# Recognition of a Bacteroidota toxin by a helical minibinder

Target, a toxin from Bacteroidota (possibly a single domain of it): MANYKLTNKAVEDLSKIWNNTFEVWSEKQADKYYNELIYNCEEIGENPELGKNYEGISKQLLGMKANRHIIFYRTESENYVEITRILHERMDLKTRIKK

Starting minibinder, 89 residues: MSRKELFEKNPDASYEIMERLQDAMDKEVDRLVDRVDSLEEFAEEFIKKARLAAKTGDLELIAFAFYLFFLIREVDPELARRAKEKFLQ

Folding the sequences together gives this model.
């Protein structure tokens, strides 16, 4: 039984990651990367206390790096997590560019 | 190689090189971000790198061009599409 759920935005994030990886590289790399992200979602559900604090973004927000992305989540109850976003660690490009 | 061939011939090799050199590529991205004033200018840097990659066949430069394209596409898919079209001209 999964100890986590994905919000609608997190599902959309995951789909966009797969599509972007497929379009830029290949189906092989897209599938591999998708499976890595799902594996990390499962690890978060089993060990939610291991994430890093991202309180600067949102209260009680935790995050775990998975390859080049960060899986953001909150603990809903004992060993049950809600994965809110899956964002590239460089997703802040617009913010970092002086404008 | 032709510009069309860049994106068609080397995707898995480019992914492997990107994985191996991820830290160095991220540092170069940070330098590019510091030098540009807009995402459009960042896309122009992608075009320059991709054209040089196609001209030289340098595998690491090809991988970097793929990575820059990926980053632009993650943020603004329409800009990435336009940048790729401009690169191919």
């Amino acid at each position: 039984m999964a100890n986590y759920k994905l919000t609608n935005k997190a599902v959309e994030d995951l789909s966009k990651i797969w599509n972007n990886t497929f379009e830029v590289w290949s189906e092989k790399q897209a599938d591999k990367y998708y499976n890595e992200l799902i594996y990390n979602c499962e690890e978060i559900g089993e060990n939610p206390e291991l994430g890093k604090n991202y309180e600067g973004i949102s209260k009680q927000l935790l995050g775990m790096k998975a390859n080049r992305h960060i899986i953001f989540y909150r603990t809903e109850s004992e060993n049950y997590v809600e994965i809110t976003r899956i964002l590239h660690e460089r997703m802040d490009l617009k913010t970092r560019i002086k404008k | 190689m032709s510009r069309k061939e860049l994106f068609e011939k080397n995707p898995d090799a480019s992914y492997e090189i990107m994985e191996r050199l991820q830290d160095a590529m991220d540092k170069e991205v940070d330098r590019l971000v510091d030098r540009v004033d807009s995402l459009e200018e960042f896309a122009e840097e992608f075009i320059k790198k991709a054209r040089l990659a196609a001209k030289t066949g340098d595998l690491e430069l090809i991988a970097f061009a793929f990575y820059l394209f990926f980053l632009i596409r993650e943020v603004d898919p329409e800009l990435a599409r336009r940048a790729k079209e401009k690169f191919l001209q």

The site combined a helical stretch of the target, bearing N20, V24, W25 and Q29, with its R68 and its C-terminal segment from H88 onward. At the start, binder helix 2 ran from target W25 past target R68 to form salt bridges with target R90 and R96. Helix 4 lay against target N20, V24 and W25, while helix 3 met the hydrophobic target residues L93 and I97.

All structures and binding effects described here were predicted by computation, and none was measured. Each round made substitutions in the current lead, the best design up to that point. Residues belong to the binder unless marked as the target's.

## Round 1: V36W and Y67E

With V36W and Y67E, computed binding fell sharply. The loop residue V36 had rested on target I97, and Y67 in helix 4 had grazed target W25, R68, H88 and R90. The variant could not be placed reliably on the target. A bulky indole in the loop or a charge replacing an aromatic ring may have disrupted packing.

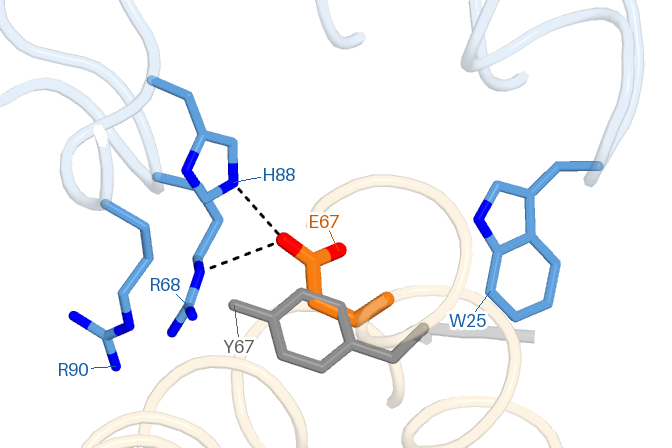
Y67E near target W25, R68, H88 and R90, with the old side chain gray, the new one orange and target residues blue. These views use one predicted model apiece and draw its polar contacts as dashes; only those that persist from model to model count as bonds in the text.

## Round 2: Y15L and D37I

Combining Y15L with D37I made the modelled interaction much weaker. Y15 in helix 2 had packed against target W25 and Q29 and hydrogen-bonded to target R68, whereas the loop residue D37 only brushed target I97. No dependable binding mode emerged, leaving loss of the phenol and disturbance of the loop as possible causes.

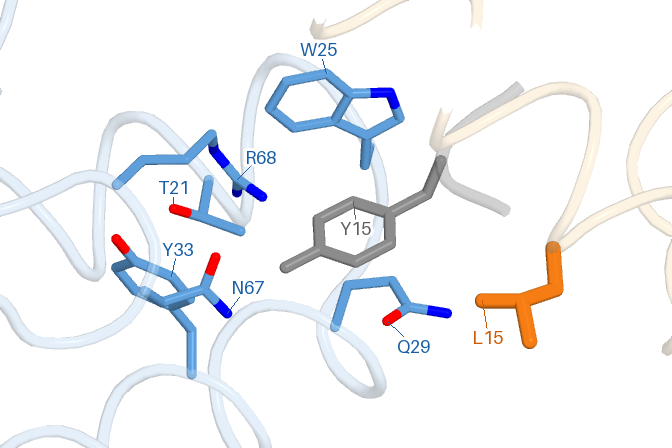
Y15L, with the variant laid onto the earlier pose, beside target W25, Q29 and R68.

## Round 3: F66R

F66R raised computed binding and gave a new lead. In helix 4, phenylalanine had offered only nonpolar contact with target V24 and W25. Arginine still lay against that tryptophan and added a hydrogen bond to the backbone of target V24. A long chain with a hydrogen-bond donor at its tip apparently suited this spot, even though the salt bridge from E19 to target K32 was lost.

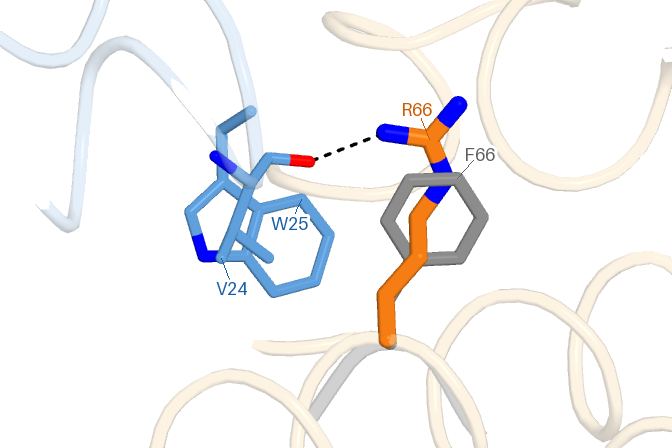
F66R beside target V24 and W25.

## Round 4: D12A and E19H

The modelled interaction weakened with D12A and E19H, both in helix 2. Alanine gave up the hydrogen bonds from D12 to target S26 and Q29. Position 19, previously marginal, now packed against target Y33 and N67 and hydrogen-bonded to target R68. The binder shifted, however, and Y15 left target W25. The new contacts seemingly did not repay the losses.

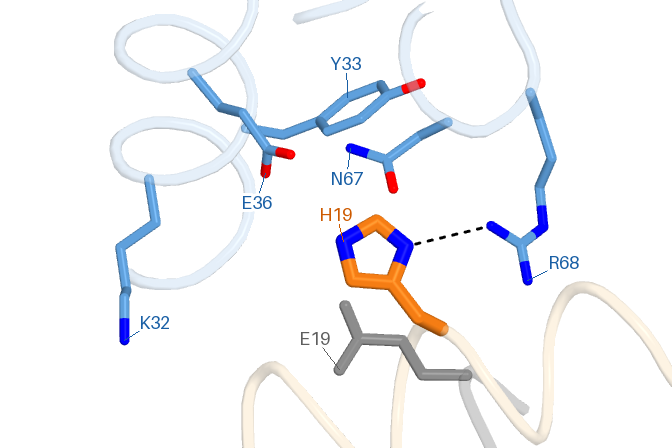
E19H among target K32, Y33, N67 and R68.

## Round 5: D34Q

D34Q left computed binding about level and was not retained. Near the end of helix 2, D34 had formed a salt bridge with target R96, while glutamine found no lasting partner. That ion pair therefore appeared dispensable.

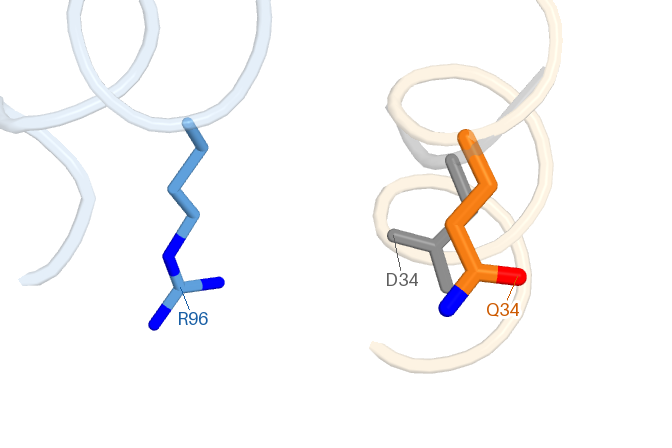
D34Q near target R96.

## Round 6: L39M

After L39M, the modelled interaction was essentially unchanged, and the current lead kept its leucine. That helix 3 residue had only skimmed target L93 and I97. Methionine packed against both and against target K94, but the extra contact brought no evident benefit.

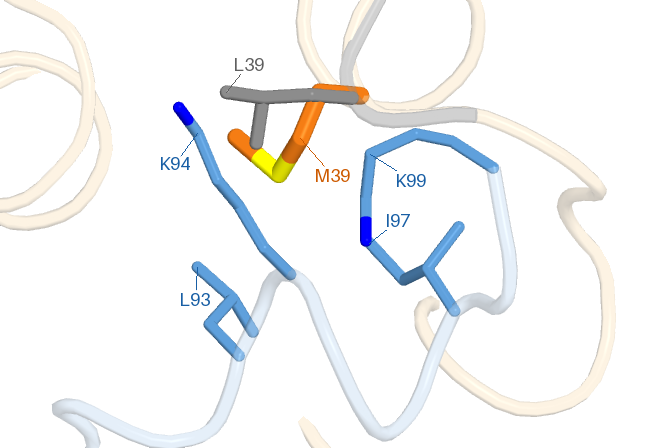
L39M beside target L93, K94 and I97.

## Round 7: M18I and F70M

M18I with F70M sent computed binding steeply down. In helix 2, isoleucine kept the contact of M18 with target W25 but not with target R68. In helix 4, M70 preserved a backbone hydrogen bond with target N20 but lost the ring's packing against target N20 and H88. Shorter reach at 18 or a missing aromatic face at 70 could have been responsible.

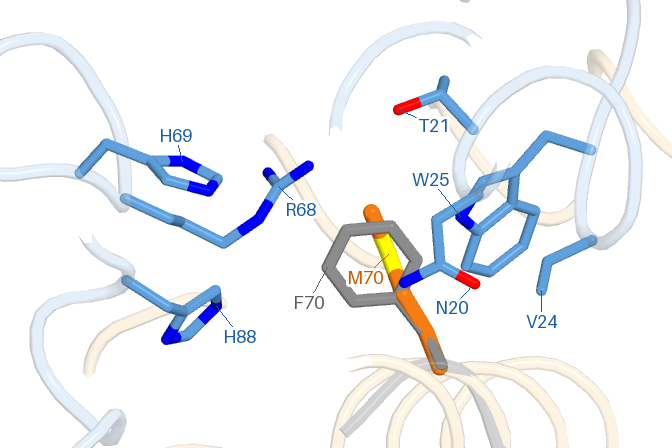
F70M among target N20, T21, V24, W25 and H88.

## Round 8: Y15W and R73H

A far weaker modelled interaction followed Y15W and R73H. W15 extended its packing to target T21 and Y33 and hydrogen-bonded to target Q29. In helix 4, H73 kept the arginine's hydrogen bond to target N20 but lost the one to target N19. F70 also lost its backbone bond with target N20. The larger ring may have displaced its neighbours, or histidine may have been too short.

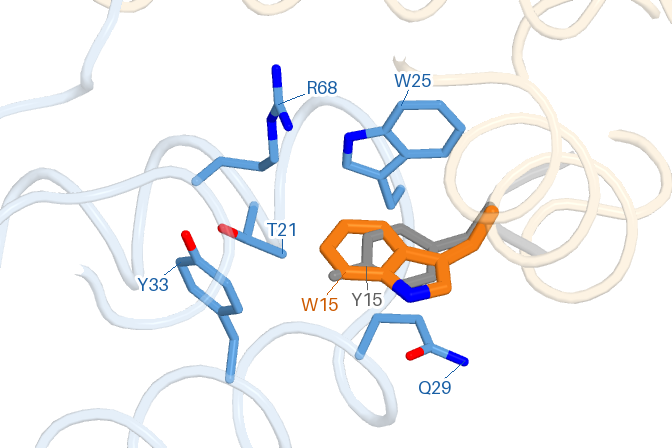
Y15W among target T21, W25, Q29 and Y33.

## Round 9: D12S

Computed binding went down with D12S. Serine sustained neither of the aspartate's hydrogen bonds to target S26 and Q29. Together with round 4, this suggested that the site needed the carboxylate's reach and paired acceptor oxygens.

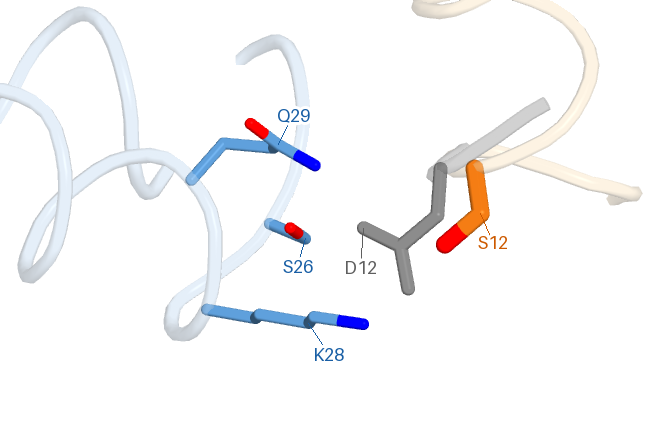
D12S near target S26, K28 and Q29.

## Round 10: S14I

S14I weakened the modelled interaction. The small serine in helix 2 had sat against target W25, which isoleucine scarcely contacted. A branched side chain probably fitted poorly here, despite its greater hydrophobicity.

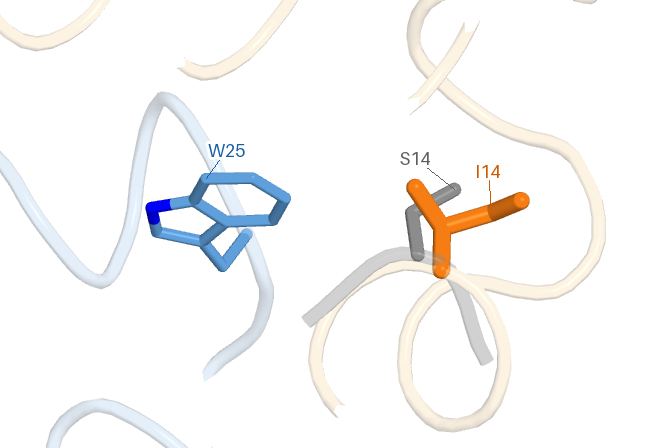
S14I beside target W25.

## Round 11: Y15L and Y67F

Pairing Y15L with Y67F lowered computed binding. Leucine still packed against target W25 and Q29, and position 67 remained peripheral, but D12 lost its hydrogen bond to target S26. Since Y15L allowed a defined complex here, it was probably not the sole cause of the collapse in round 2.

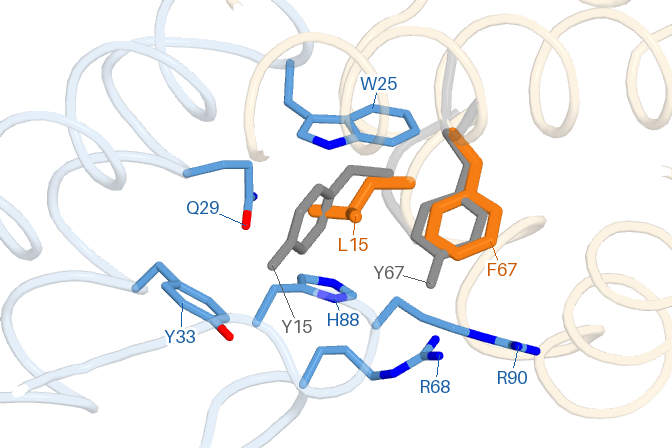
Y15L and Y67F with target W25, Q29, R68 and H88.

## Round 12: E28L

E28L caused a large drop in computed binding. E28 in helix 2 had made no persistent target contact, yet the variant had no reliable bound arrangement. Interface contacts did not explain this result, although an effect on the binder's own fold was conceivable.

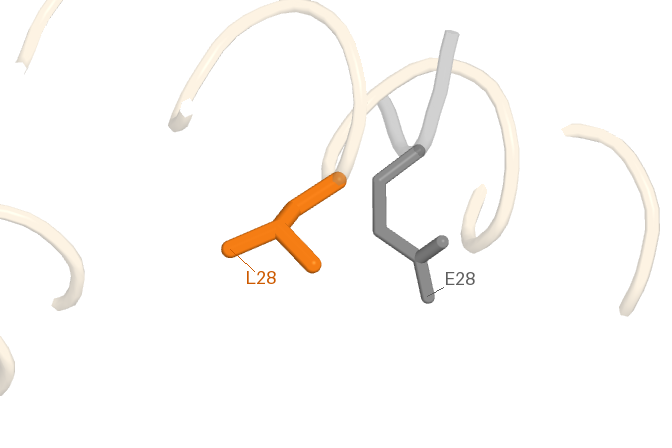
E28L, with no target residue close enough to be drawn.

## Round 13: S14I and R66K

With S14I and R66K, the modelled interaction held roughly steady, and the current lead stayed. I14 again made only glancing contact with target W25. Lysine retained the hydrogen bond to the backbone of target V24 and packed against target V24 and W25. Because S14I alone had been unfavourable, lysine appeared at least as suitable as arginine in this setting.

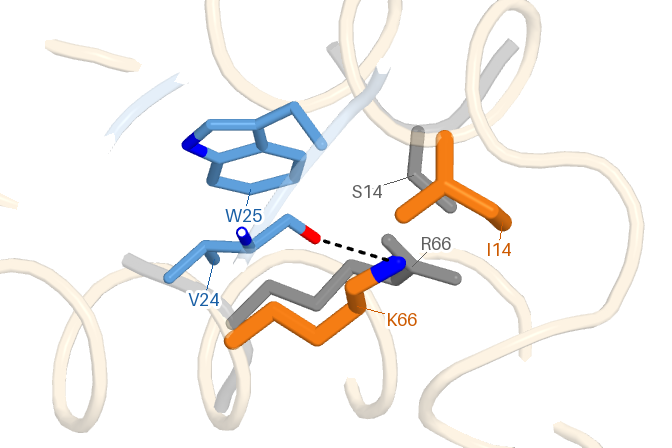
R66K and S14I beside target V24 and W25.

## Round 14: P11V

Computed binding declined with P11V. At the start of helix 2, proline had touched target S26. Valine packed against target W25 and formed a backbone-to-backbone hydrogen bond with it, but the binder moved. D12 lost its bonds to target S26 and Q29, and Y15 left target W25. Proline's rigidity may have kept this end of the helix in register.

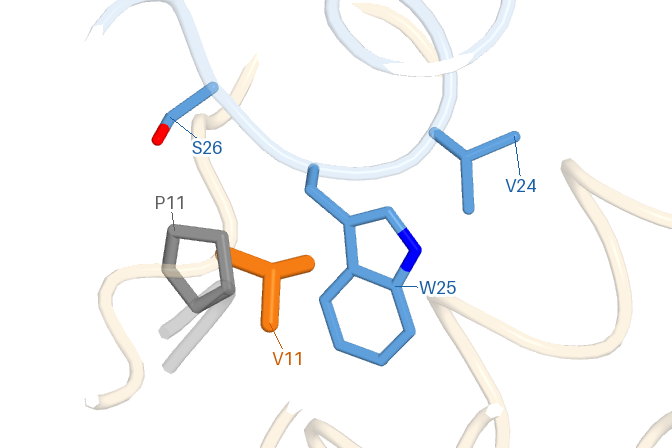
P11V near target V24, W25 and S26.

## Round 15: Q22N and R66Q

Q22N and R66Q greatly weakened the modelled interaction. Q22 in helix 2 had packed against and hydrogen-bonded to target R68, while R66 had engaged target V24 and W25. Both side chains became shorter, and position 66 lost its charge. They may have fallen short of their partners, but the predicted complex was too uncertain to tell.

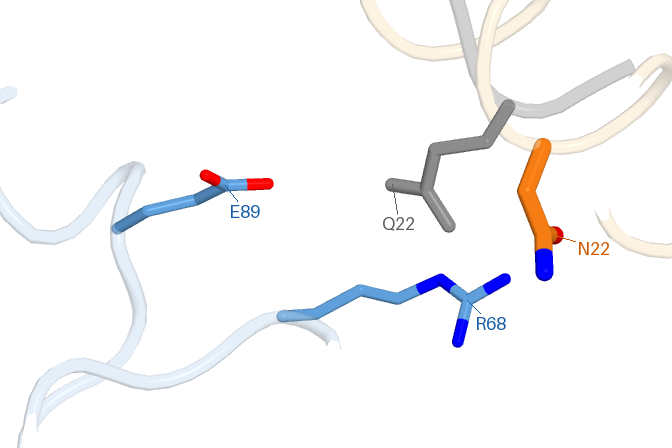
Q22N, with the variant laid onto the earlier pose, near target R68 and E89.

## Round 16: V33Q and R73S

Under V33Q and R73S, computed binding plunged. V33 in helix 2 had leaned on target R96. R73 had hydrogen-bonded to target N19 and N20 and packed against target E23, a span that serine was unlikely to cover. No trustworthy placement resulted. As in round 8, the effect of replacing R73 could not be separated from that of its companion substitution.

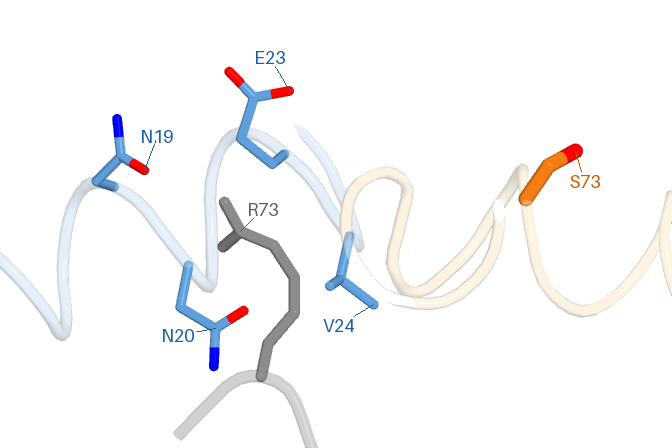
R73S, with the variant laid onto the earlier pose, near target N19, N20 and E23.

## Round 17: M18P

The modelled interaction grew weaker with M18P. Methionine had bridged target W25 and R68, and proline held neither. D12 lost its hydrogen bonds as well, although K9 gained a salt bridge with target E23. Lacking a backbone NH, proline plausibly distorted helix 2.

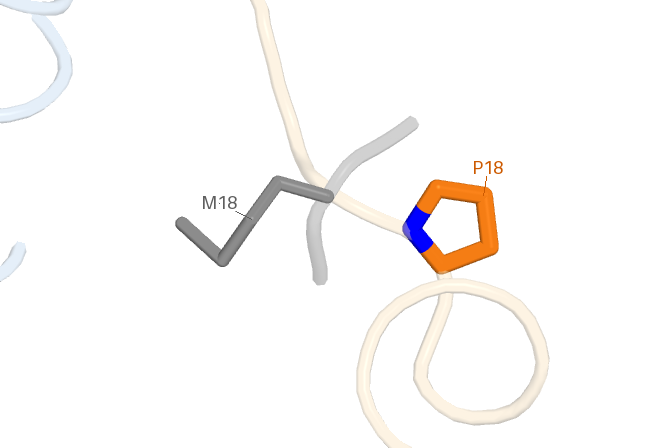
M18P, with the old binder laid onto the new pose and no target residue close enough to be drawn.

## Round 18: Q22Y and V75F

Q22Y and V75F strengthened the modelled interaction, and both entered the current lead. Tyrosine kept the packing against target R68 but hydrogen-bonded to target E89 instead. In helix 4, F75 extended the valine's contact with target K94 to target M91 and L93, and added a backbone hydrogen bond with target K94. D26 also no longer sat near the like-charged target E89. Either aromatic ring could have supplied the gain.

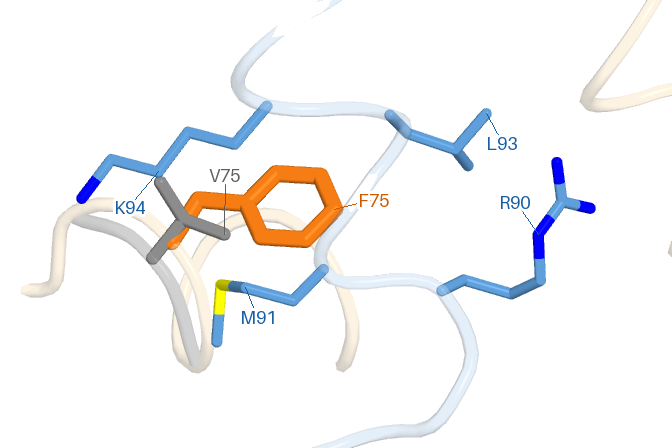
V75F beside target M91, L93 and K94.

## Round 19: M25I and F75V

Computed binding went up with M25I and the reversion F75V, and this variant became the current lead. Neither residue at position 25 in helix 2 made sustained target contact. V75 still met target M91 and L93 but lost target K94. Meanwhile, target R90 gained packing from V29 and a backbone hydrogen bond with D26. Isoleucine may have adjusted the seating of helix 2 indirectly, though it was not tested alone. Phenylalanine at 75 was evidently unnecessary in this background.

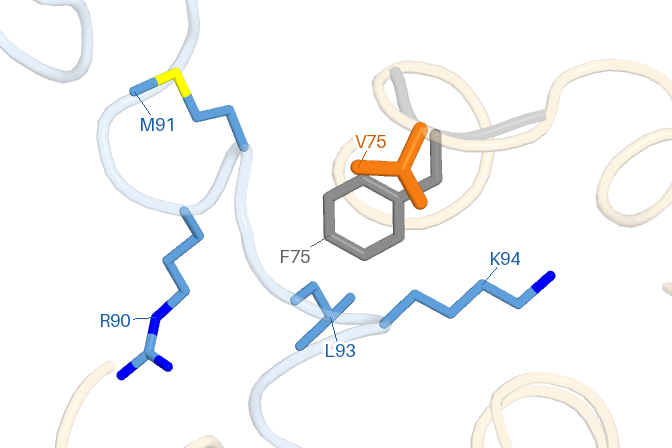
F75V beside target R90, M91, L93 and K94.

## The resulting design

The best design came from round 19 and carried Q22Y, M25I and F66R. Its computed binding was far above that of the start.

Final sequence: MSRKELFEKNPDASYEIMERLYDAIDKEVDRLVDRVDSLEEFAEEFIKKARLAAKTGDLELIAFARYLFFLIREVDPELARRAKEKFLQ

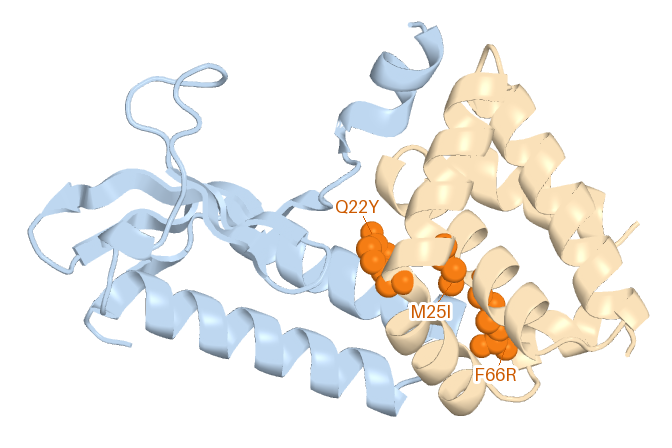
The whole final complex, with the target pale blue, the binder pale orange and side chains that differ from the start as orange spheres.

## What this target wants from a binder

Around target W25, the predictions favoured packing from P11, Y15 and M18, with a small residue at 14 and aspartate at 12 to bond with target S26 and Q29. At 66 they favoured a long, positively charged side chain that could lie against target W25 while donating a hydrogen bond to the backbone of target V24. F66R was the only gain traced to a single substitution.

Elsewhere, the preferred design set aromatic F69 and F70 against target V24 and polar R73 and E74 against target N20. Y22 spanned target R68 and E89, acidic D26 and D30 paired with target R90, and hydrophobic V33, F42 and V75 covered the patch formed by target M91, L93 and I97. Tyrosine at 22 and isoleucine at 25 were favoured as a pair.

The predictions argued against trimming D12, removing proline at 11, introducing it at 18, or placing leucine at 28, even though that position lay outside the interface. Replacements of Y15, F70 and R73 also fared poorly, but were tried only alongside other substitutions. New contacts were no guarantee of stronger predicted binding, especially when they came at the expense of existing hydrogen bonds.